Nanobody edits against a Bacillaceae PTS EIIA domain

The target is a PTS EIIA type-2 domain-containing protein from Bacillaceae: MNNLLNLTQIKLDQNLSSQQEVFELISQIAVDHGIANSKQEVIDGLKHREEESTTGFQDGFAIPHTQTSAITKPGIVVVSSNDGIEWESLDEKPARFFISLLIPEEEVGTTHIKALASLSRMLIHDDKREKLLNAESADTVYETINEALNQ

The starting nanobody, numbered sequentially rather than by an antibody scheme: EVQLLESGGGLVQPGGSLRLSCAASGRTFSIDAMGWFRQAPGKGREFVATINWLIGYPYYGDSVKGRFTISRDNSKNTAYLQMNSLRAEDTAVYYCAANRYFGFGKIKEDKVDYWGQGTQVTVSS

The predicted pose of the binder on its target:
């Protein structure tokens, strides 16, 4: 499986105030890295997917994800926010750490399933969530997520 | 194209246990969550429990947390609801539900893609 995540796809401690701003930043990073060919279509895909079932978890985590024709190669974008963002999280707390999975429509049955499973298994462990929340650099985030993807 | 078939309902005394099963058939590869809703006489449907199909992560409604356990067997495409410490207020028709969207939480009723026919659970002394 190709490399889903590069250090430049990780933007920590951003000044975001809304779900729309989170989706805009994720989508801009996706276009800038050749993951997608339309910022607005990625935004729309992320919104539509979130409306069907929240991707919010607990301790400020969410996994916004989408599979639209605008996505041309699989990728992960990581964004964290200084301020909590209103999200329908399980613990009813704001979200602030976003691990976004962007998958071409034709890879739904393969890359999507494997990556979602790996990220989900990582996030249900307290020590992994703490390591990500306390990370002082993109390198730590990169290593933690890549370790999860290779298990 | 997914069909859901519930079984395991019945009559039980308060404090007793039942185990519900929901077998999925058809295009089951498209399911990302399975769970149960229930409908008591004269009331709307109430969320009971969900299990994330991908990693087996469970989520429970407040009224059943600690008493019910949801589980799955991927090899049989079947979800199970172990219902312990049953109370009269658990009396309802239990409907298996499934949807096609990943999440850690409950399935919203209006976002259920597939429903079962329901199985009656009656808790009566």
């Amino acid at each position: 499986m190709n490399n889903l995540l590069n250090l430049t796809q990780i933007k920590l401690d951003q000044n975001l105030s809304s779900q729309q701003e989170v989706f805009e930043l994720i989508s801009q990073i996706a276009v800038d890295h050749g993951i997608a060919n339309s910022k607005q279509e990625v935004i729309d895909g992320l919104k539509h997917r979130e409306e069907e079932s929240t991707t919010g978890f607990q301790d400020g985590f969410a996994i916004p994800h989408t599979q639209t024709s605008a996505i041309t190669k699989p990728g992960i974008v990581v964004v964290s926010s200084n301020d909590g963002i209103e999200w329908e999280s399980l613990d009813e707390k704001p979200a602030r750490f976003f691990i976004s999975l962007l998958i071409p429509e034709e890879e739904v049955g393969t890359t999507h399933i494997k990556a979602l499973a790996s990220l989900s298994r990582m996030l249900i462990h307290d020590d992994k969530r703490e390591k990500l929340l306390n990370a002082e650099s993109a390198d730590t985030v990169y290593e933690t997520i890549n370790e999860a993807l290779n298990q | 194209e997914v069909q859901l078939l519930e079984s395991g309902g019945g009559l039980v005394q308060p404090g007793g246990s039942l185990r519900l099963s929901c077998a999925a058939s058809g295009r089951t590869f498209s399911i990302d969550a399975m769970g149960w809703f229930r409908q008591a006489p004269g009331k709307g449907r109430e969320f009971v429990a969900t299990i994330n199909w991908l990693i087996g992560y469970p989520y429970y409604g407040d009224s059943v947390k600690g008493r019910f356990t949801i589980s799955r067997d991927n090899s049989k495409n079947t979800a199970y609801l172990q219902m312990n410490s049953l109370r009269a207020e658990d009396t309802a028709v239990y409907y298996c539900a499934a949807n096609r969207y990943f999440g850690f939480g409950k399935i919203k009723e209006d976002k259920v893609d597939y429903w079962g026919q329901g199985t009656q659970v009656t808790v009566s002394s």

Nothing here is measured; every structure and outcome is a computed prediction.

The first variant is Lys111→Trp in the binder's CDR3, where the lysine lies against target Glu52 and forms a salt bridge with it. Predicted binding drops sharply. No reliable pose emerges, probably because a bulky neutral ring cannot replace the charge pairing. The starting design remains the parent sequence.

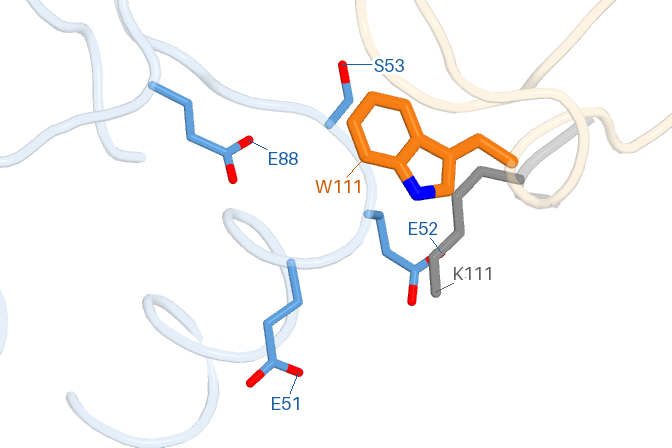
Lys111→Trp laid onto the earlier pose near target Glu51, Glu52 and Ser53, with the old side chain gray, the new one orange and target residues blue. The close-ups each come from a single predicted structure, whose polar contacts are dashed; a bond that most other predictions lack is treated as absent in the text.

Asn99→His changes a CDR3 residue with no steady target contact. This variant behaves as an improved binder in the model. His99 hydrogen-bonds to the backbone of target Glu52, and binder Phe102 picks up target Ile63. The ring plausibly reaches a partner that asparagine misses. His99 joins the parent sequence.

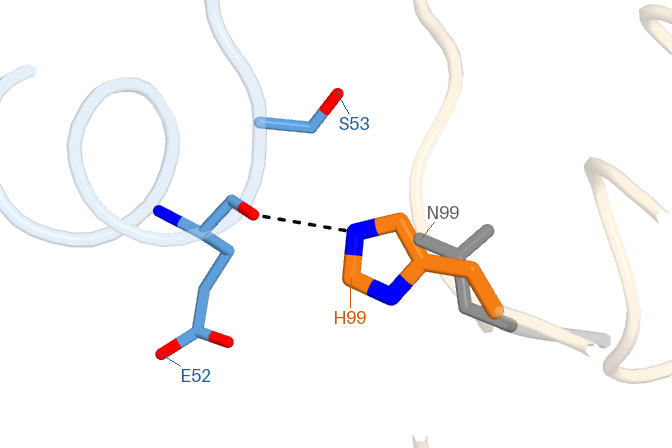
Asn99→His beside target Glu52 and Ser53.

Ile55→Glu in CDR2 comes with Gly105→Ile in CDR3. The isoleucine rests on target Ala117, Ser120, Arg121 and Ile124, while the glycine grazes target Leu90. Predicted affinity is greatly diminished versus the parent sequence, and the model cannot place the binder with confidence. Charge on a partly nonpolar helix face could be responsible, as could crowding where the glycine was.

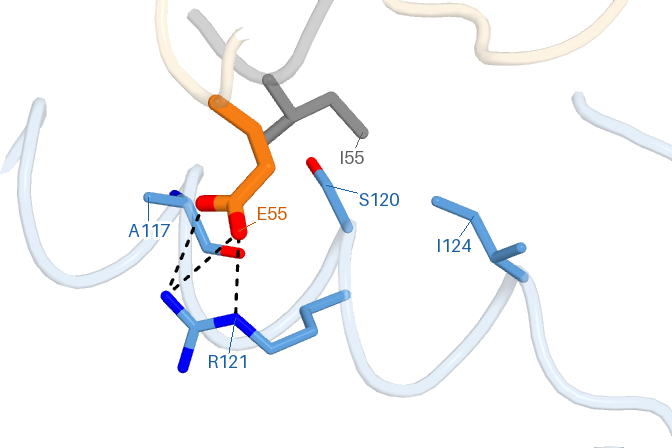
Ile55→Glu beside target Ala117, Ser120, Arg121 and Ile124.

Phe104→Asp and Lys111→Asp change the CDR3 ring that sits on target Phe57, Ile63, Leu90 and Ser120, plus the lysine paired with target Glu52. When it comes to this pair, modelled binding gets much worse, with no dependable pose. Either edit could suffice, since one puts charge into a hydrophobic pocket and the other sets acid against acid.

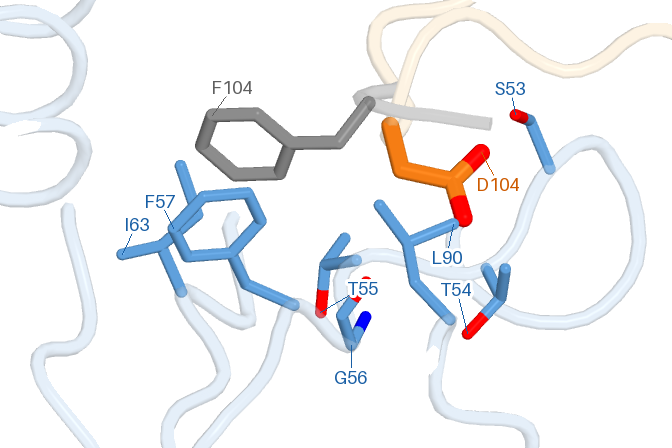
Phe104→Asp laid onto the earlier pose near target Phe57, Ile63 and Leu90.

Ile55→Tyr and Phe104→Trp enlarge the binder residues on the target's Ala117 to Ile124 helix face and in its Phe57 pocket, respectively. Predicted binding is far down against the parent sequence. The pose is uncertain; one or both larger rings may not fit.

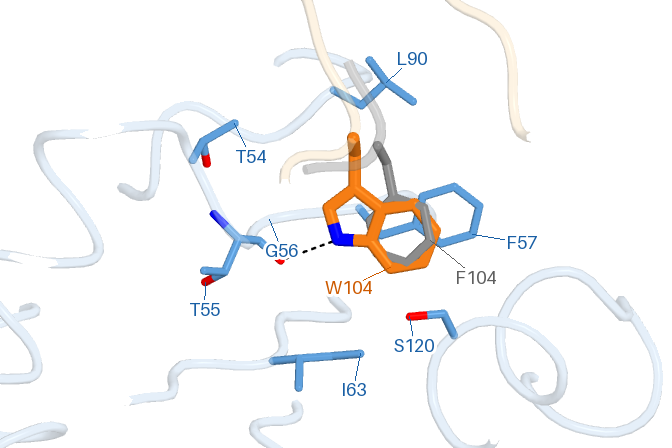
Phe104→Trp among target Phe57, Ile63, Leu90 and Ser120.

Phe102→Tyr is paired with Lys111→Glu, at the salt bridge to target Glu52. The CDR3 phenylalanine touches target Ile63, His65, Leu116 and Ser120, and makes backbone hydrogen bonds to target Arg49 and Ser53. Expected binding falls steeply, and no trustworthy pose results. Repulsion from Glu52 fits the other Lys111 replacements, although the tyrosine may contribute.

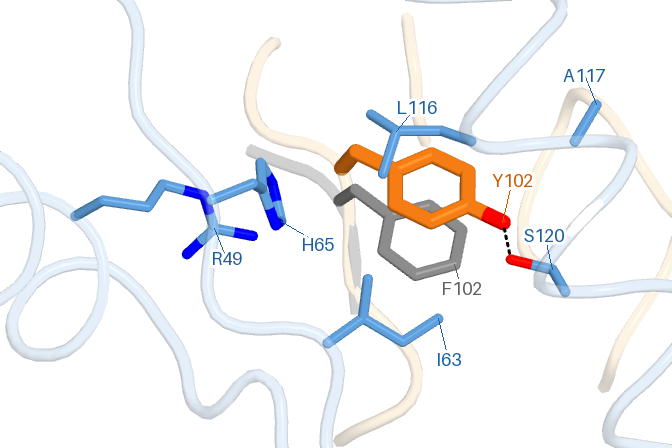
Phe102→Tyr among target Arg49, Ile63, His65, Leu116 and Ser120.

Ala33→Ile alters a CDR1 residue with no steady target contact, and Gly103→Leu a CDR3 residue that brushes target Ser53 and Thr54. The model treats this variant as an improved binder. Leu103 lies against target Thr54, and binder His99 now touches and hydrogen-bonds to target Ser53. Ile33 makes no steady contact, but this comparison cannot assign the credit. Both edits carry forward.

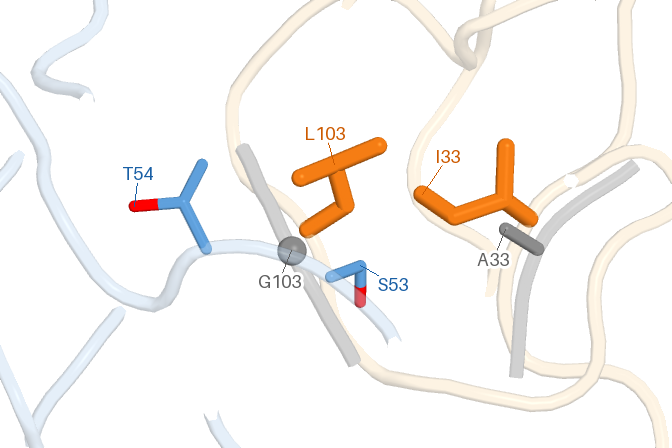
Gly103→Leu and Ala33→Ile, with target Ser53 and Thr54.

Phe104→Trp now appears alone, replacing a ring that contacts target Phe57, Ile63, Ser120, Leu123 and Ile124. Predicted affinity is roughly retained. Tryptophan keeps those neighbors and adds packing and a backbone hydrogen bond at target Thr55, while binder Ile55 loses target Ile124, perhaps offsetting the gain. The pocket accepts the larger ring here, which casts suspicion on Ile55→Tyr in the earlier pair. The parent sequence is unchanged.

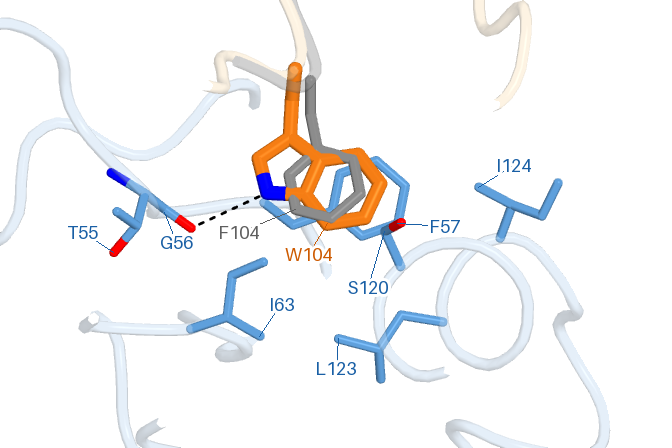
Phe104→Trp among target Thr55, Phe57, Ile63 and Leu123.

Leu103→Gly removes the side chain touching target Thr54, alongside Asp113→Asn at a CDR3 position with no steady target contact. With these edits, modelled binding gets better. Gly103 only skims target Arg49, and Asn113 has no steady partner. Binder Leu54 shifts from target Leu116 to Ile113, His99 settles against target Glu52, and Phe104 trades target Ile124 for Leu90. Loop flexibility or one less negative charge facing an acidic surface might explain the gain. Both edits are kept.

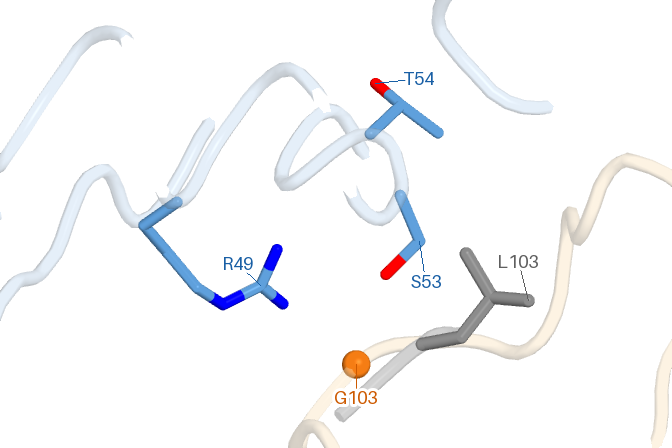
Leu103→Gly near target Arg49, Ser53 and Thr54.

Phe102→Tyr is tested by itself, where the phenylalanine touches target Ile63, Leu116, Ala117 and Ser120 and makes a backbone hydrogen bond to Arg49. Predicted binding is down against the parent sequence. Tyrosine gains a hydrogen bond to target Ser120, but binder Phe104 loses both Ser120 and Ile63. The hydroxyl seems to cost more in neighboring packing than it earns.

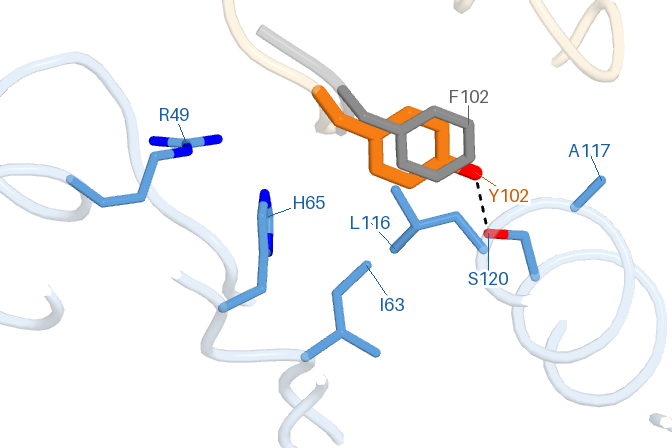
Phe102→Tyr beside target Ile63, His65, Leu116 and Ser120.

Ile33→Ala reverts the CDR1 residue that has no steady contact with the target. Computed binding drops. Alanine makes no steady contact either, yet binder His99 loses its packing on target Glu52 and its hydrogen bond to Ser53. Ile33 therefore appears to help indirectly, possibly by bracing CDR3, and it stays.

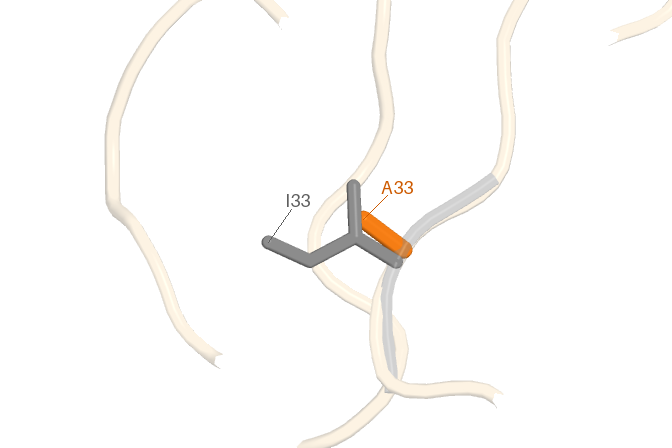
Ile33→Ala, with no target residue close enough to draw.

Leu54→Thr changes the CDR2 contact with target Ile113, while Phe104→Trp changes the ring on target Phe57, Ile63, Leu90 and Ser120. This variant is predicted to behave as an improved binder. Binder Thr54 keeps Ile113. Trp104 adds target Thr55 and Leu123 and hydrogen-bonds to the Thr55 backbone, while binder Tyr57 gains Leu90. Tryptophan alone was neutral in an earlier parent sequence, so the gain may depend on the threonine or the changed background. Both edits go forward.

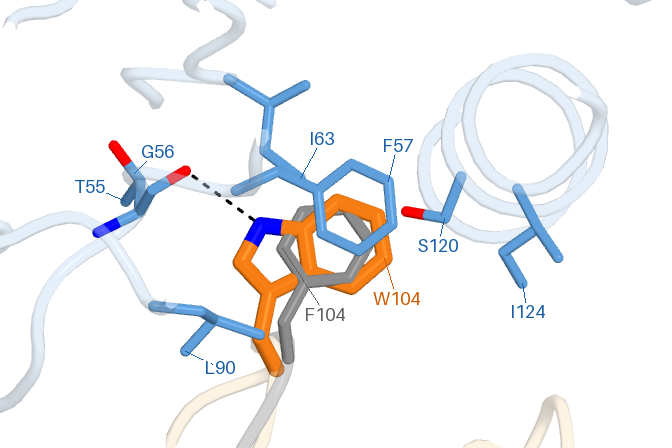
Phe104→Trp beside target Thr55, Phe57, Ile63 and Leu90.

Asp32→Ser in CDR1 accompanies Lys106→Glu in CDR3. The aspartate grazes target Ile113; the lysine lies on target Thr54 and Leu90 and hydrogen-bonds to the Ser89 backbone. Modelled affinity is heavily diminished. Ser32 still grazes Ile113, but Glu106 has no steady contact, and binder Trp104 loses target Thr55 and Leu123. Charge reversal near target Glu88 and Glu92 is the likelier cause, though it is not isolated.

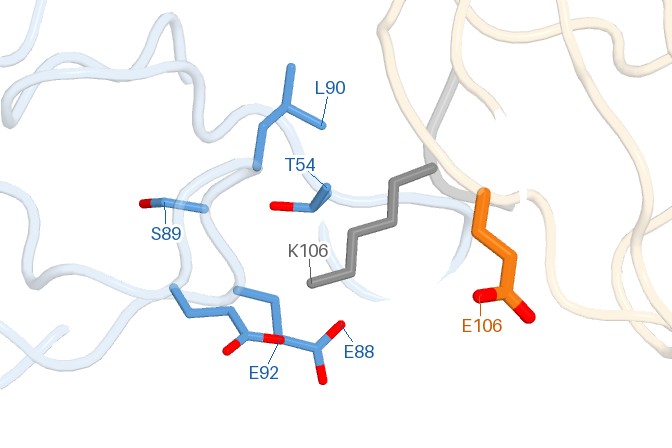
Lys106→Glu near target Thr54, Glu88, Ser89, Leu90 and Glu92.

Tyr57→Lys replaces the CDR2 ring covering target Phe57, Leu90 and Ile124, and Gly103→Ser changes a residue that skims target Arg49. For this pair, predicted binding gets much worse. Lys57 keeps only Phe57, Ser103 brushes target Ser53 and Thr54, and binder Lys106 loses target Thr54 and Ser89. A thin, charged chain probably covers this hydrophobic patch poorly, though the serine may also disturb CDR3.

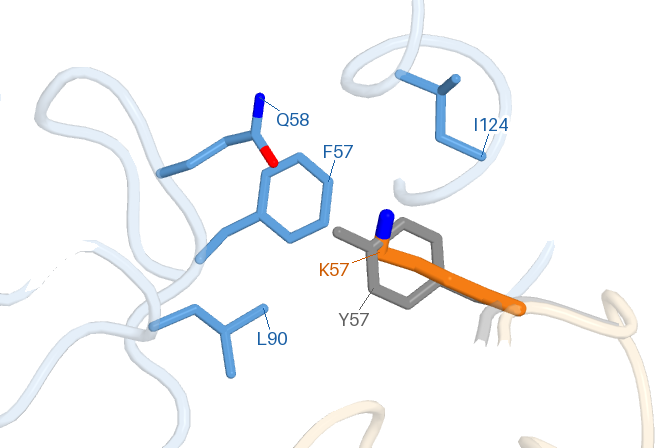
Tyr57→Lys near target Phe57, Leu90 and Ile124.

Asp32→Gly removes the light touch on target Ile113, and Trp104→Leu replaces the ring contacting target Thr55, Phe57, Ile63, Leu90, Ser120 and Leu123. Expected binding is down relative to the parent sequence. Gly32 has no steady contact, while Leu104 retains only Phe57 and Ser120. An underfilled pocket is a reasonable explanation, with the glycine's share unknown.

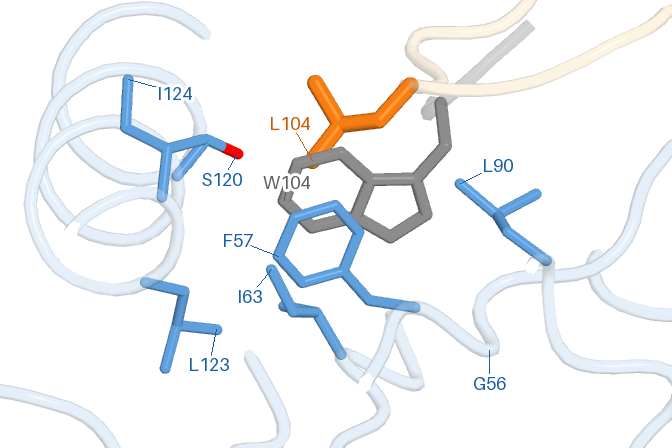
Trp104→Leu among target Phe57, Ile63, Leu90, Ser120 and Leu123.

Gly103→Pro and Trp104→Arg alter adjacent CDR3 residues, one barely reaching target Arg49 and the other filling the Phe57 pocket. Predicted binding plunges, leaving no credible pose. Proline may distort the loop, and arginine would bring charge among nonpolar side chains.

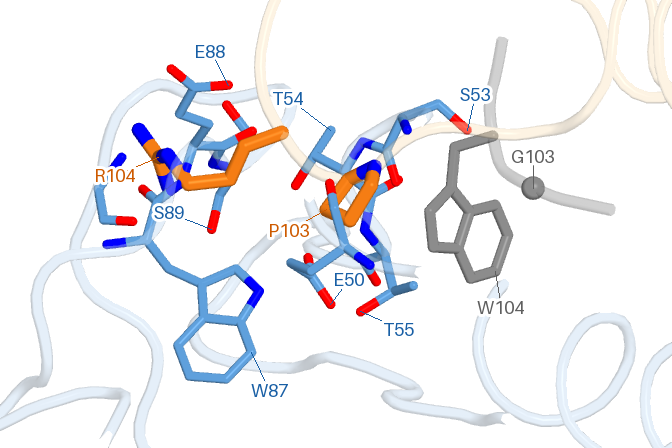
Trp104→Arg and Gly103→Pro laid onto the earlier pose near target Ser53, Thr54, Thr55 and Glu88.

Ser30→Asp changes a CDR1 residue with no steady target contact, while Trp104→Phe shrinks the pocket ring bonded to target Thr55. The variant behaves as a compromised binder in the model. Asp30 finds no steady partner. Phe104 holds target Phe57, Leu90 and Ser120 but loses Thr55, Ile63 and Leu123. This suggests tryptophan's size and ring NH matter in this background, although Asp30 could contribute.

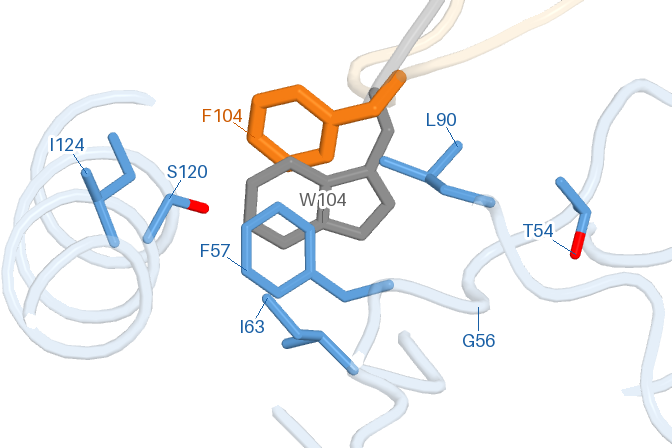
Trp104→Phe beside target Phe57, Ile63, Leu90 and Ser120.

Tyr57→Ile replaces only the binder ring spanning target Phe57, Leu90 and Ile124. Predicted affinity is sharply diminished versus the parent sequence. Ile57 keeps just Ile124, and binder Trp104 shifts its hydrogen bond from target Thr55 to Gly56 and loses Leu123. Hydrophobicity alone seems insufficient; as the lysine variant also suggests, this patch probably needs a broad ring.

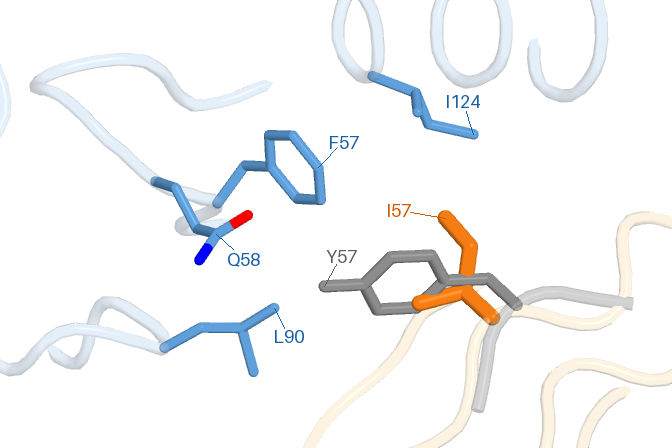
Tyr57→Ile near target Phe57, Leu90 and Ile124.

The best design overall carries Ala33→Ile, Leu54→Thr, Asn99→His, Phe104→Trp and Asp113→Asn. It has a confidently modelled interface and is predicted to bind far better than the start: EVQLLESGGGLVQPGGSLRLSCAASGRTFSIDIMGWFRQAPGKGREFVATINWTIGYPYYGDSVKGRFTISRDNSKNTAYLQMNSLRAEDTAVYYCAAHRYFGWGKIKEDKVNYWGQGTQVTVSS

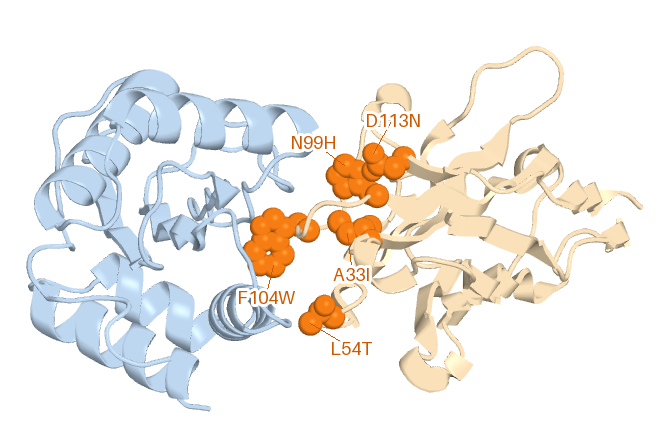
The final complex, with the target pale blue, the binder pale orange and side chains that differ from the start as orange spheres.

For this target, the predictions favor aromatic coverage of the hydrophobic surface around Phe57, Ile63, Leu90 and the Leu116 to Ile124 helix. On the binder, that means tyrosine at 57, phenylalanine at 102, and a large ring at 104, preferably tryptophan when paired with Thr54. Binder Ile55 rests on the helix, and both variants replacing it fare badly in the model, though each carries a second edit.

Around that core, the predictions favor binder His99 against target Glu52 and Ser53, with Ile33 as likely indirect support. They also favor keeping Lys111 opposite target Glu52 and Lys106 on the Ser89 and Leu90 loop; Lys108 pairs with target Glu88 but is untested. They argue against replacing Lys111, placing acid at 106, adding a hydroxyl at 102, removing the ring at 57, or putting a charged or smaller side chain at 104.